A methionine on a helix, flanked by lysines and asparagines, marks the binding site on this thioredoxin family protein from Campylobacterota. The binder is an antibody Fv.

Target sequence: MLLLLFELEGFTIENSYNTAQYKALKSNKILLVFLTKKGCSACNKALMKMINSKRLTSLIEKNAVFVLVYRNQEESFPIEMLYTTQYPTLFFLDREELFTCKALRGNINITKTMDCLHP

Starting design: VH: QVQLLESGGGLVQPGGSLRLSCAASGFNLADYSMSWVRQAPGKGLEWVSGIIAILDTTYYADSVKGRFTISRDNSKNTLYLQMNSLRAEDTAVYYCARALHWLSLFLSLAYWGQGTLVTVSS VL: QSVLTQPPSASGTPGQRVTISCSGSSSNMDDDSVSWYQQLPGTAPKLLIYKNDTRPSGVPDRFSGSKSGTSASLAISGLQSEDEADYYCSALDDDFTTLVFGGGTKLTVL

Predicted starting complex, target first:
Amino acid sequence: MLLLLFELEGFTIENSYNTAQYKALKSNKILLVFLTKKGCSACNKALMKMINSKRLTSLIEKNAVFVLVYRNQEESFPIEMLYTTQYPTLFFLDREELFTCKALRGNINITKTMDCLHP
Amino acid sequence: QVQLLESGGGLVQPGGSLRLSCAASGFNLADYSMSWVRQAPGKGLEWVSGIIAILDTTYYADSVKGRFTISRDNSKNTLYLQMNSLRAEDTAVYYCARALHWLSLFLSLAYWGQGTLVTVSS
Amino acid sequence: QSVLTQPPSASGTPGQRVTISCSGSSSNMDDDSVSWYQQLPGTAPKLLIYKNDTRPSGVPDRFSGSKSGTSASLAISGLQSEDEADYYCSALDDDFTTLVFGGGTKLTVL
Repeated sequence: MLLLLFELEGFTIENSYNTAQYKALKSNKILLVFLTKKGCSACNKALMKMINSKRLTSLIEKNAVFVLVYRNQEESFPIEMLYTTQYPTLFFLDREELFTCKALRGNINITKTMDCLHP
Repeated sequence: QVQLLESGGGLVQPGGSLRLSCAASGFNLADYSMSWVRQAPGKGLEWVSGIIAILDTTYYADSVKGRFTISRDNSKNTLYLQMNSLRAEDTAVYYCARALHWLSLFLSLAYWGQGTLVTVSS
Repeated sequence: QSVLTQPPSASGTPGQRVTISCSGSSSNMDDDSVSWYQQLPGTAPKLLIYKNDTRPSGVPDRFSGSKSGTSASLAISGLQSEDEADYYCSALDDDFTTLVFGGGTKLTVL
């Protein structure tokens, strides 16, 4: 599996859970997990909405490591801990993989997302 | 050094088909969101279709949905627009455009080709 | 489906400040997707502003963008004759996956 680092004006989207978790641990940042699946229109719309918010992307860059995880990618991620039947789901974890906020599902609210990104 | 070169335009009758090509150089096509934007003579810009790189997903304007297909061949670093069931209102200059930053959204189109003219007339 | 409305024309004299408006219909939320393009006669569009108010490298600082509610503005200060062009705004539509352009504004430098 090629580990690719996606960068948007200093805002990085990780594509490997393990890499993102390691970075969050080392930098003591929130691990922000966007759990999606292929062919999910609602997921794509939610991600595009998040990426196009300057306030949110600035806050993520400052306080979080953001990772995009596909349900069927089967790369080392804790399926049982990050379980959902609703897509997309946005999980908030601390550096030790403990939940720091309720997960957000479906039409991801930008303001609620930002509220959960304060250390 | 980023260059986009469209080709494949021409005169076609209504109901006909054309395939436009956009040869890219100076960057890897797979890494950037790409768009086709058209401009009818004397008219404004109209977004036609795009590929959002991070989603690896194609999107279309309602006016072309079901008739046009965007695709790419990463081994040739070339973007395509297959246009079927062409109509007079599809007459335009067609531009290929690339997003400003890698993984950036196609709505910040920083690099444009010269355009290729498609004329649909009987 | 989203419509971006621009005045069809604008004008100014050299050295003055001119603004061009771009009005959307209901997308006044957290989205920062407004871009502005300049199109000189016979040429492809050039990106002037993205993310509402950010200039890409190489665009003079006399071009500035802003957004308030569902309305965006491009301001051109120190107007020069070479600024005579068509100007287009763009934004994401309501589904956040397709792009909409405004109808364009023809700027005349008197």

All structures and binding effects here are computed estimates that experiments would have to confirm. Binder residues are labelled HC (heavy chain) or LC (light chain), and unlabelled residues belong to the target. Numbering runs sequentially along each chain.

At the start, that methionine, M48, lies against HC I52, HC L55 and HC L105, while LC D32, LC K51 and LC D53 gather around K54.

## Step 1: Beside N44

HC T57N replaces a CDR-H2 threonine that only grazes N44. The variant is predicted to bind far more weakly, and the starting design remains the incumbent. No reliable complex emerges. So faint a contact hardly explains the loss, but the branched threonine may help shape its loop.

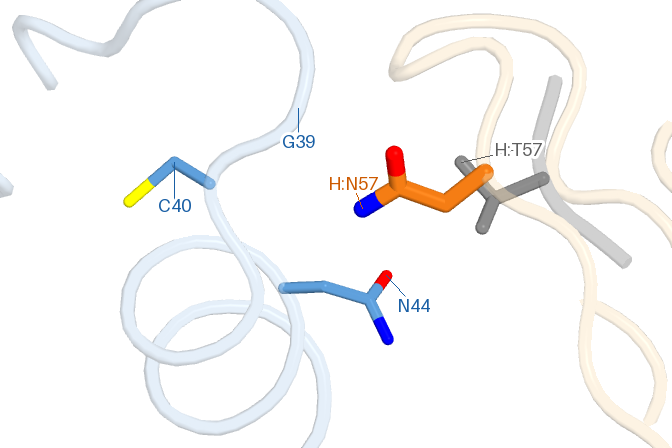
HC T57N near target G39, C40 and N44, with the old side chain gray, the new one orange and target residues blue. Here and below, any dashes link polar atoms that lie close in one sampled model; only those that persist from model to model count as bonds in the text.

## Step 2: CDR-L1 and CDR-L3

The replacements are LC D32V/D94L/F96R. LC D32 rests against K54 and hydrogen-bonds to the backbones of N52 and K54. LC D94 has no lasting contact, and LC F96 lies against K49.

The set comes out far behind in the prediction and is dropped. The model cannot place it with confidence. Valine lacks aspartate's side-chain hydrogen bonding, one possible cause among the three changes.

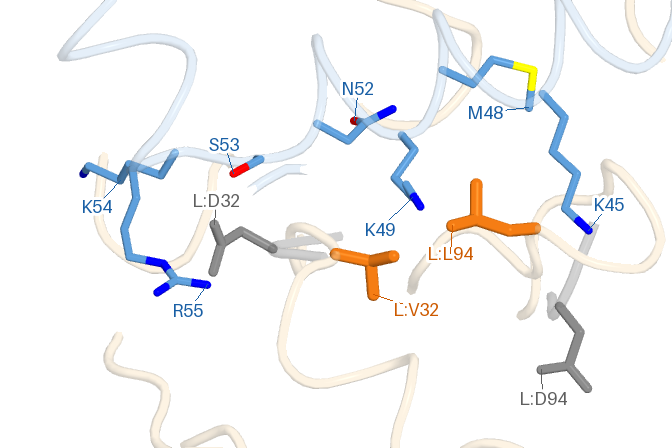
LC D32V/D94L with target K45, M48, K49 and N52 through R55.

## Step 3: CDR-H2 and CDR-L3

HC I54V shortens a side chain that meets I13 and L68. With it, LC D94L/F96R again replaces the unengaged aspartate and the phenylalanine on K49. Predicted to bind more tightly, this design becomes the incumbent.

LC L94 now lies against K45 and M48, while HC V54 only brushes the target and LC R96 finds no steady partner. HC Y59 and LC T97 also reach M48, and LC D95 gains a backbone hydrogen bond with K45, though LC L92 loses its packing against N52. Leucine suits methionine and the hydrocarbon stem of lysine, so better burial is a plausible reason, although no replacement is isolated. The comparison casts suspicion on LC D32V in step 2.

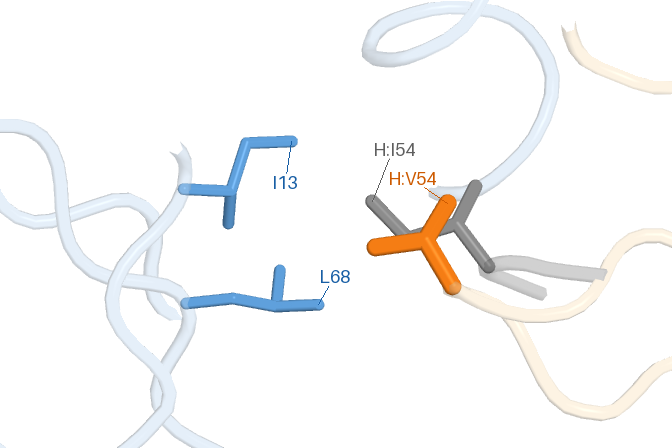
HC I54V with target I13 and L68.

## Step 4: Across four loops

HC I52L/H101R alters residues resting on M48 and E9, respectively. LC D32E/D95L lengthens the aspartate at N52 and K54 and replaces the one bonded to K45.

By the model, this variant is much less likely to bind, and the incumbent stays. Without a dependable structure, the cause is unclear. Conservative changes could contribute: glutamate keeps the charge of LC D32 but may overshoot the K54 backbone.

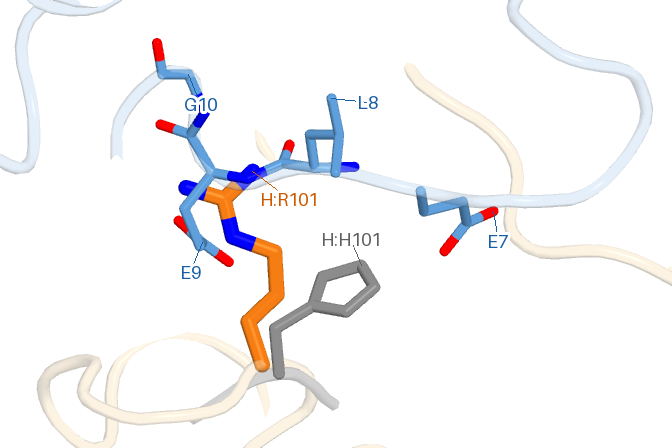
HC H101R, laid onto the earlier design's pose, with target E7, L8, E9 and G10.

## Step 5: CDR-H2 and an amide in CDR-L1

HC I52V/T57N/Y59F changes the isoleucine on M48, the threonine near N44, and the tyrosine that hydrogen-bonds to N44 and covers M48. LC D32N neutralizes the aspartate beside K54.

Predicted binding is far weaker, so none of these is kept. The bound arrangement is uncertain. HC T57N was damaging alone and could account for the result, which therefore says little about the others.

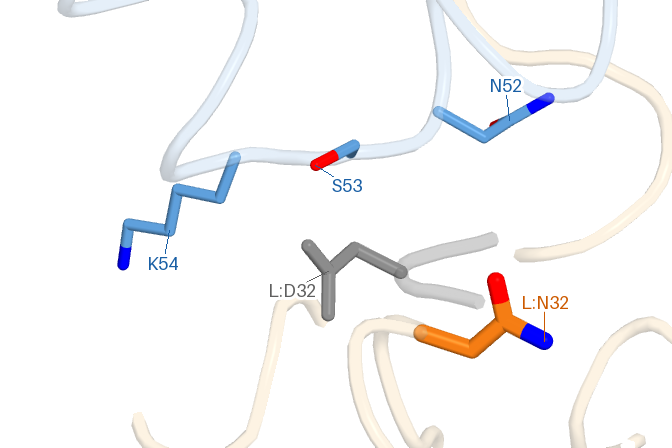
LC D32N with target N52, S53 and K54.

## Step 6: Heavy-chain size and charge

This step makes HC V54I/L55F/Y59D/S104R. Beforehand, HC V54 skims I13, L68 and Y70, HC L55 meets N44, HC Y59 spans N44 and M48, and HC S104 grazes E9.

The incumbent holds, with the variant far behind in the prediction. No trustworthy pose is available. Phenylalanine may crowd N44, and aspartate would be a poor substitute for an aromatic ring over M48.

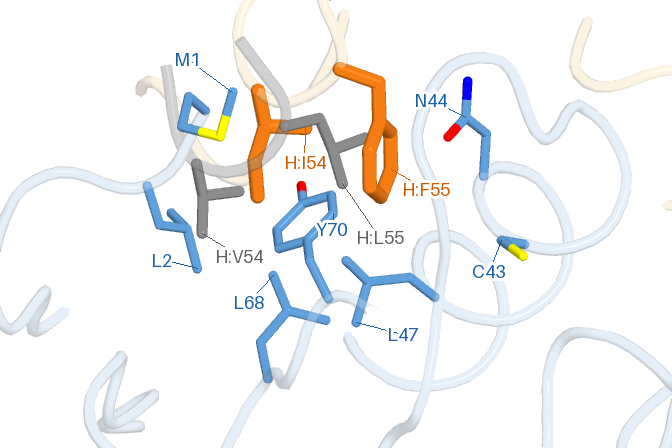
HC V54I/L55F with target residues including N44, L47, L68 and Y70.

## Step 7: Alanine in CDR-L1

HC D56E comes with LC D32A/S57G. Of the old residues, only LC D32 engages the target steadily, at N52 and K54. The variant is predicted to bind more weakly and is set aside.

LC A32 retains only a light touch on N52, and the hydrogen bonds at this position disappear. Neighbouring LC D31 shifts from N52 to S53 and a salt bridge with R55, while HC E56 brushes K38. HC I52 loses M48, and HC W102 loses I13. LC D32 probably helps position the whole Fv, which fits the losses seen with valine, glutamate and asparagine there.

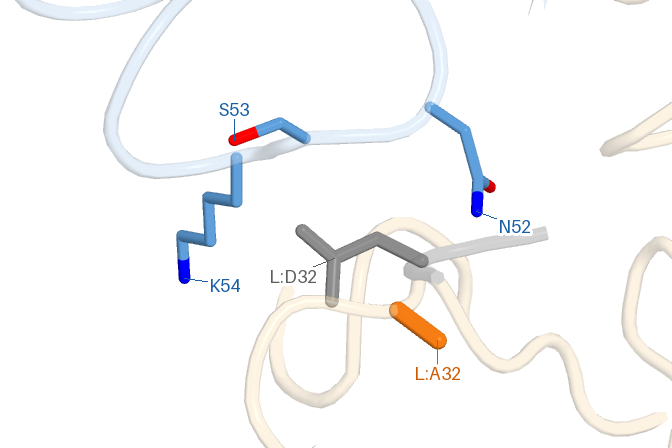
LC D32A with target N52, S53 and K54.

## Step 8: CDR-H3 and the light chain

HC H101G/L103T replaces a histidine on E9 and a leucine against E9, F11 and I13. LC D32V/T97P replaces the aspartate at N52 and K54 and a threonine on M48.

The model rates this combination much less likely to bind, and it is discarded. It yields no convincing complex. Losing LC D32 is again a suspect, and glycine may loosen CDR-H3, but the effects cannot be separated.

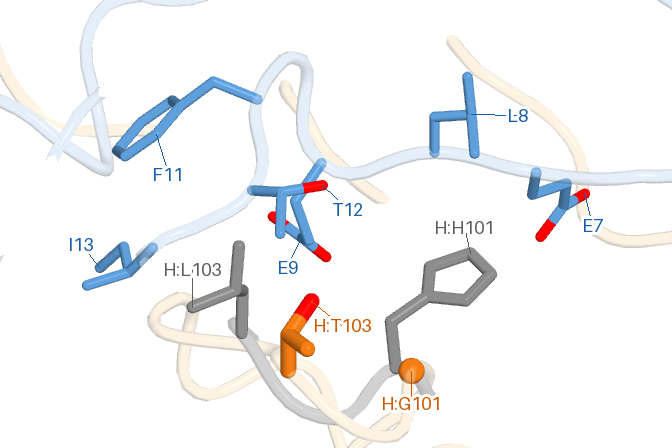
HC H101G/L103T, laid onto the earlier design's pose, with target residues including E9, F11 and I13.

## Step 9: Around M48 and K54

HC Y59R and LC K51N/D53E/T97I alter both regions. HC Y59 and LC T97 touch M48, the tyrosine also bonding to N44. LC K51 pairs with E9 and contacts K54, and LC D53 forms a salt bridge with K54.

The variant falls far behind in the prediction, leaving the incumbent in place. Its contacts cannot be read reliably. Arginine may be unwelcome beside a lysine-rich helix, and asparagine cannot keep the ion pair with E9.

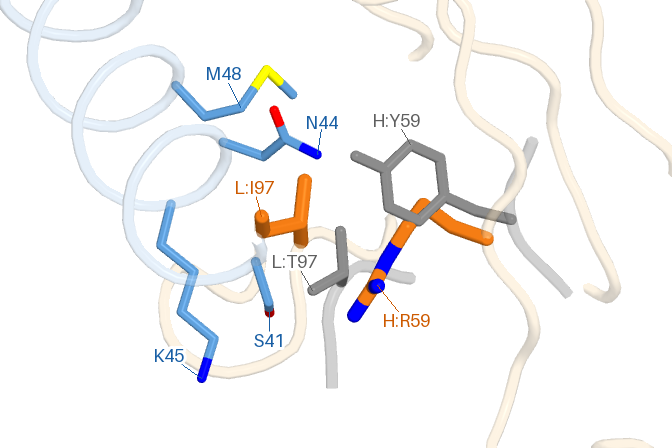
HC Y59R and LC T97I with target S41, N44, K45 and M48.

## Step 10: Methionines and a glycine

HC Y59M/L103G/L105M replaces the tyrosine at N44 and M48, the leucine at E9, F11 and I13, and the leucine at M48 and I51. Weaker binding is predicted, and the set is not adopted.

HC M105 preserves its position's contacts. However, HC M59 loses the N44 hydrogen bond and scarcely reaches M48, HC G103 has no steady contact, and LC L94 leaves K45. Reduced packing at HC positions 59 and 103 is the likeliest explanation.

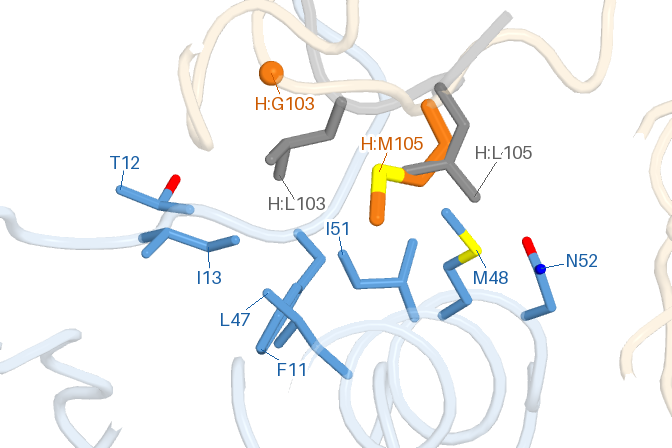
HC L103G/L105M with target residues including F11, I13, M48 and I51.

## Step 11: Around the rim

HC L55I/L103T changes the leucine on N44 and the leucine on E9, F11 and I13. LC T54D/D95S changes a threonine that skims K54 and the aspartate with a backbone hydrogen bond to K45. This design comes out ahead in the prediction and takes over as incumbent.

LC D54 forms a salt bridge with K54, although LC K51 loses its own with E9. HC I55 and LC S95 preserve the earlier contacts, and HC T103 still meets F11 and I13. The added charge pairing is a plausible source of the gain, but it is not tested alone. HC L103T now looks an unlikely explanation for step 8.

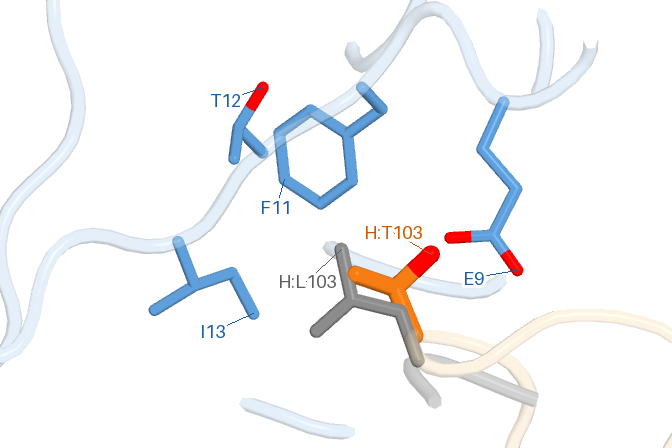
HC L103T with target E9, F11, T12 and I13.

## Step 12: An acid in CDR-H3

HC S104D replaces a serine with no persistent target contact in the incumbent. Tighter binding is predicted, and the replacement is carried forward. The aspartate also lacks a partner, so contacts do not explain the gain. It may influence loop shape or attract the site's lysines from a distance.

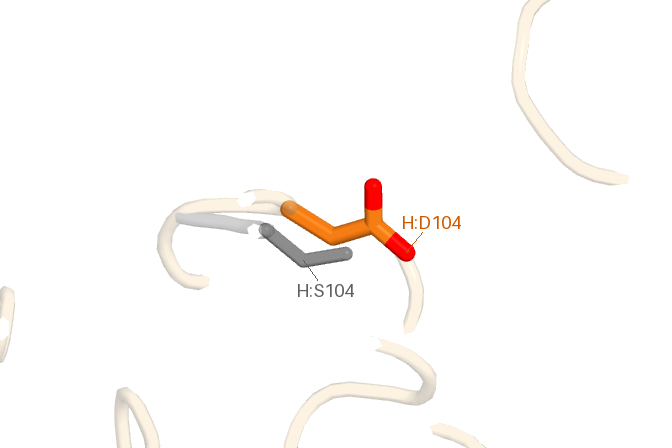
HC S104D, with no target residue close enough to be drawn.

## Step 13: Nonpolar side chains on both chains

HC V54I/L105M changes the valine on I13 and the leucine on M48 and I51. LC D31M/S33L replaces an aspartate hydrogen-bonded to N52 and a serine that just reaches it.

The variant is far less likely to bind, by the model, and is rejected. It has no well-defined pose. Larger nonpolar groups may crowd N52 while depriving it of a polar partner.

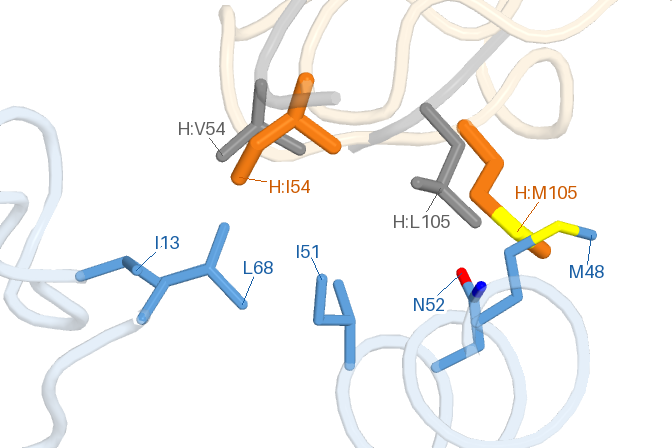
HC V54I/L105M with target I13, M48, I51, N52 and L68.

## Step 14: A ring exchange and two light-chain sites

HC W102Y replaces the tryptophan against T12 and I13. LC D31L/L94A replaces the aspartate bonded to N52 and the leucine over K45 and M48.

Binding is predicted to be much weaker, so the incumbent is unchanged. The model offers no firm placement. Smaller side chains would probably cover less of I13 and M48, and this set, like the preceding one, makes LC position 31 nonpolar.

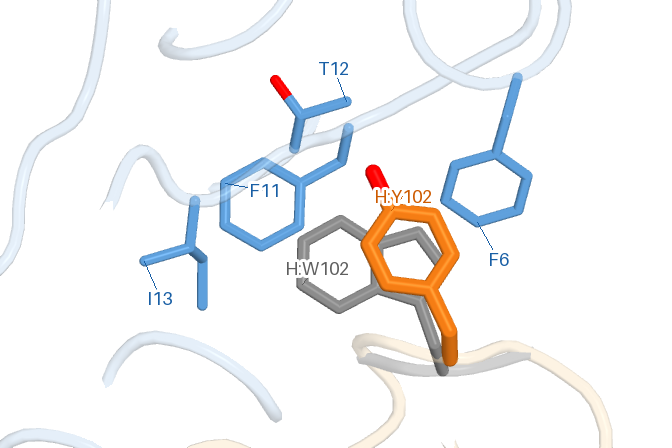
HC W102Y, laid onto the earlier design's pose, with target F6, F11, T12 and I13.

## Step 15: Histidine in CDR-L3

LC L92H replaces a leucine in light contact with M48 and N52. It comes out behind in the prediction, and leucine stays. Histidine sits against M48 and hydrogen-bonds to N52, so the contacts do not account for the loss. Burying a polar ring may cost more than the new bond returns.

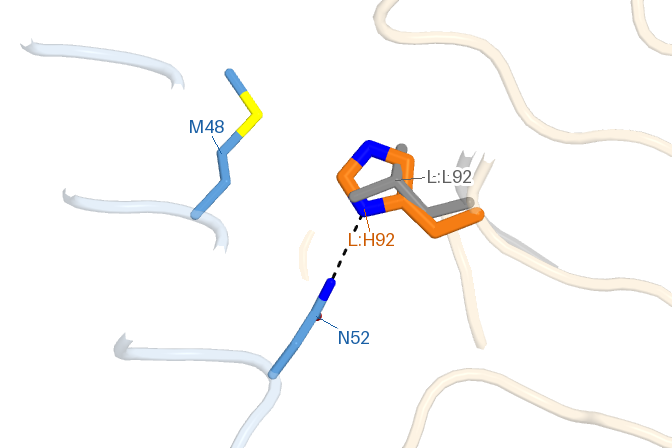
LC L92H with target M48 and N52.

## Step 16: CDR-H1, CDR-H2 and CDR-L3

HC D31S/M34V/T57V changes two residues without steady target contacts and the threonine grazing N44. LC T97P replaces the threonine on M48. The model finds this design more likely to bind, and it becomes the incumbent.

The replaced positions keep much the same contacts, while LC D31 gains a salt bridge with K49. An indirect effect on loop shape is possible, with no single replacement identifiable as the cause. Valine shares threonine's branching and asparagine does not, consistent with shape mattering at HC position 57.

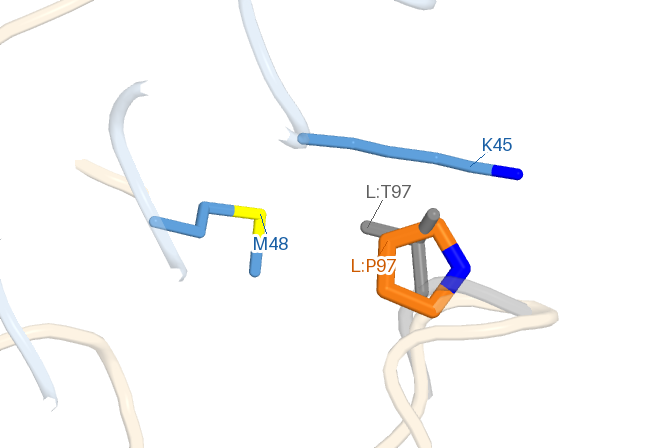
LC T97P with target K45 and M48.

## The resulting design

The step 16 design is the best overall and is predicted to bind far more tightly than the start, with a confidently modelled interface. It carries HC D31S/M34V/I54V/L55I/T57V/L103T/S104D and LC T54D/D94L/D95S/F96R/T97P.

Final design: VH: QVQLLESGGGLVQPGGSLRLSCAASGFNLASYSVSWVRQAPGKGLEWVSGIIAVIDVTYYADSVKGRFTISRDNSKNTLYLQMNSLRAEDTAVYYCARALHWTDLFLSLAYWGQGTLVTVSS VL: QSVLTQPPSASGTPGQRVTISCSGSSSNMDDDSVSWYQQLPGTAPKLLIYKNDDRPSGVPDRFSGSKSGTSASLAISGLQSEDEADYYCSALDLSRPTLVFGGGTKLTVL

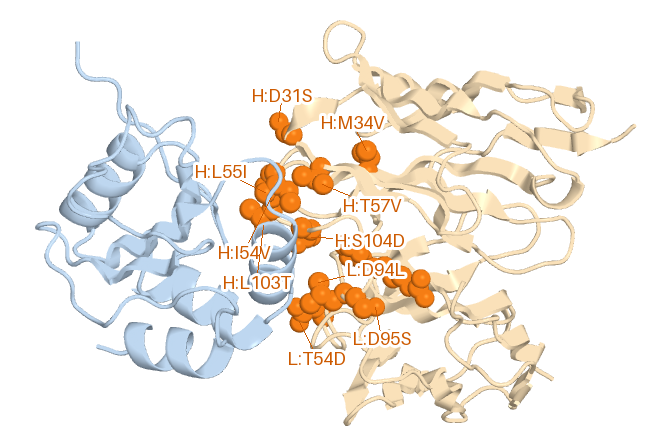
The final complex, with the target pale blue, the binder pale orange and side chains that differ from the start as orange spheres.

## What the target wants

The predictions favor a nonpolar enclosure for M48, built from HC I52, HC Y59, HC L105, LC L92, LC L94 and LC P97. Nearby, HC I55 meets N44. HC V54, HC W102 and HC T103 cover the F11 to I13 loop, with the threonine hydrogen-bonding to the F11 backbone.

Around that core, they favor acids facing the lysines: LC D30 and LC D31 at K49, LC D53 and LC D54 at K54, and LC D32 at the K54 backbone. HC D104 is the only gain shown in isolation, despite making no steady contact.

The clearest things to avoid are asparagine at HC position 57, where threonine or valine serves, and histidine at LC position 92. With less certainty, because the replacements came in groups, the predictions also disfavor replacing LC D32 or HC Y59, making LC D31 nonpolar, and stripping away the side chains that cover M48 and I13.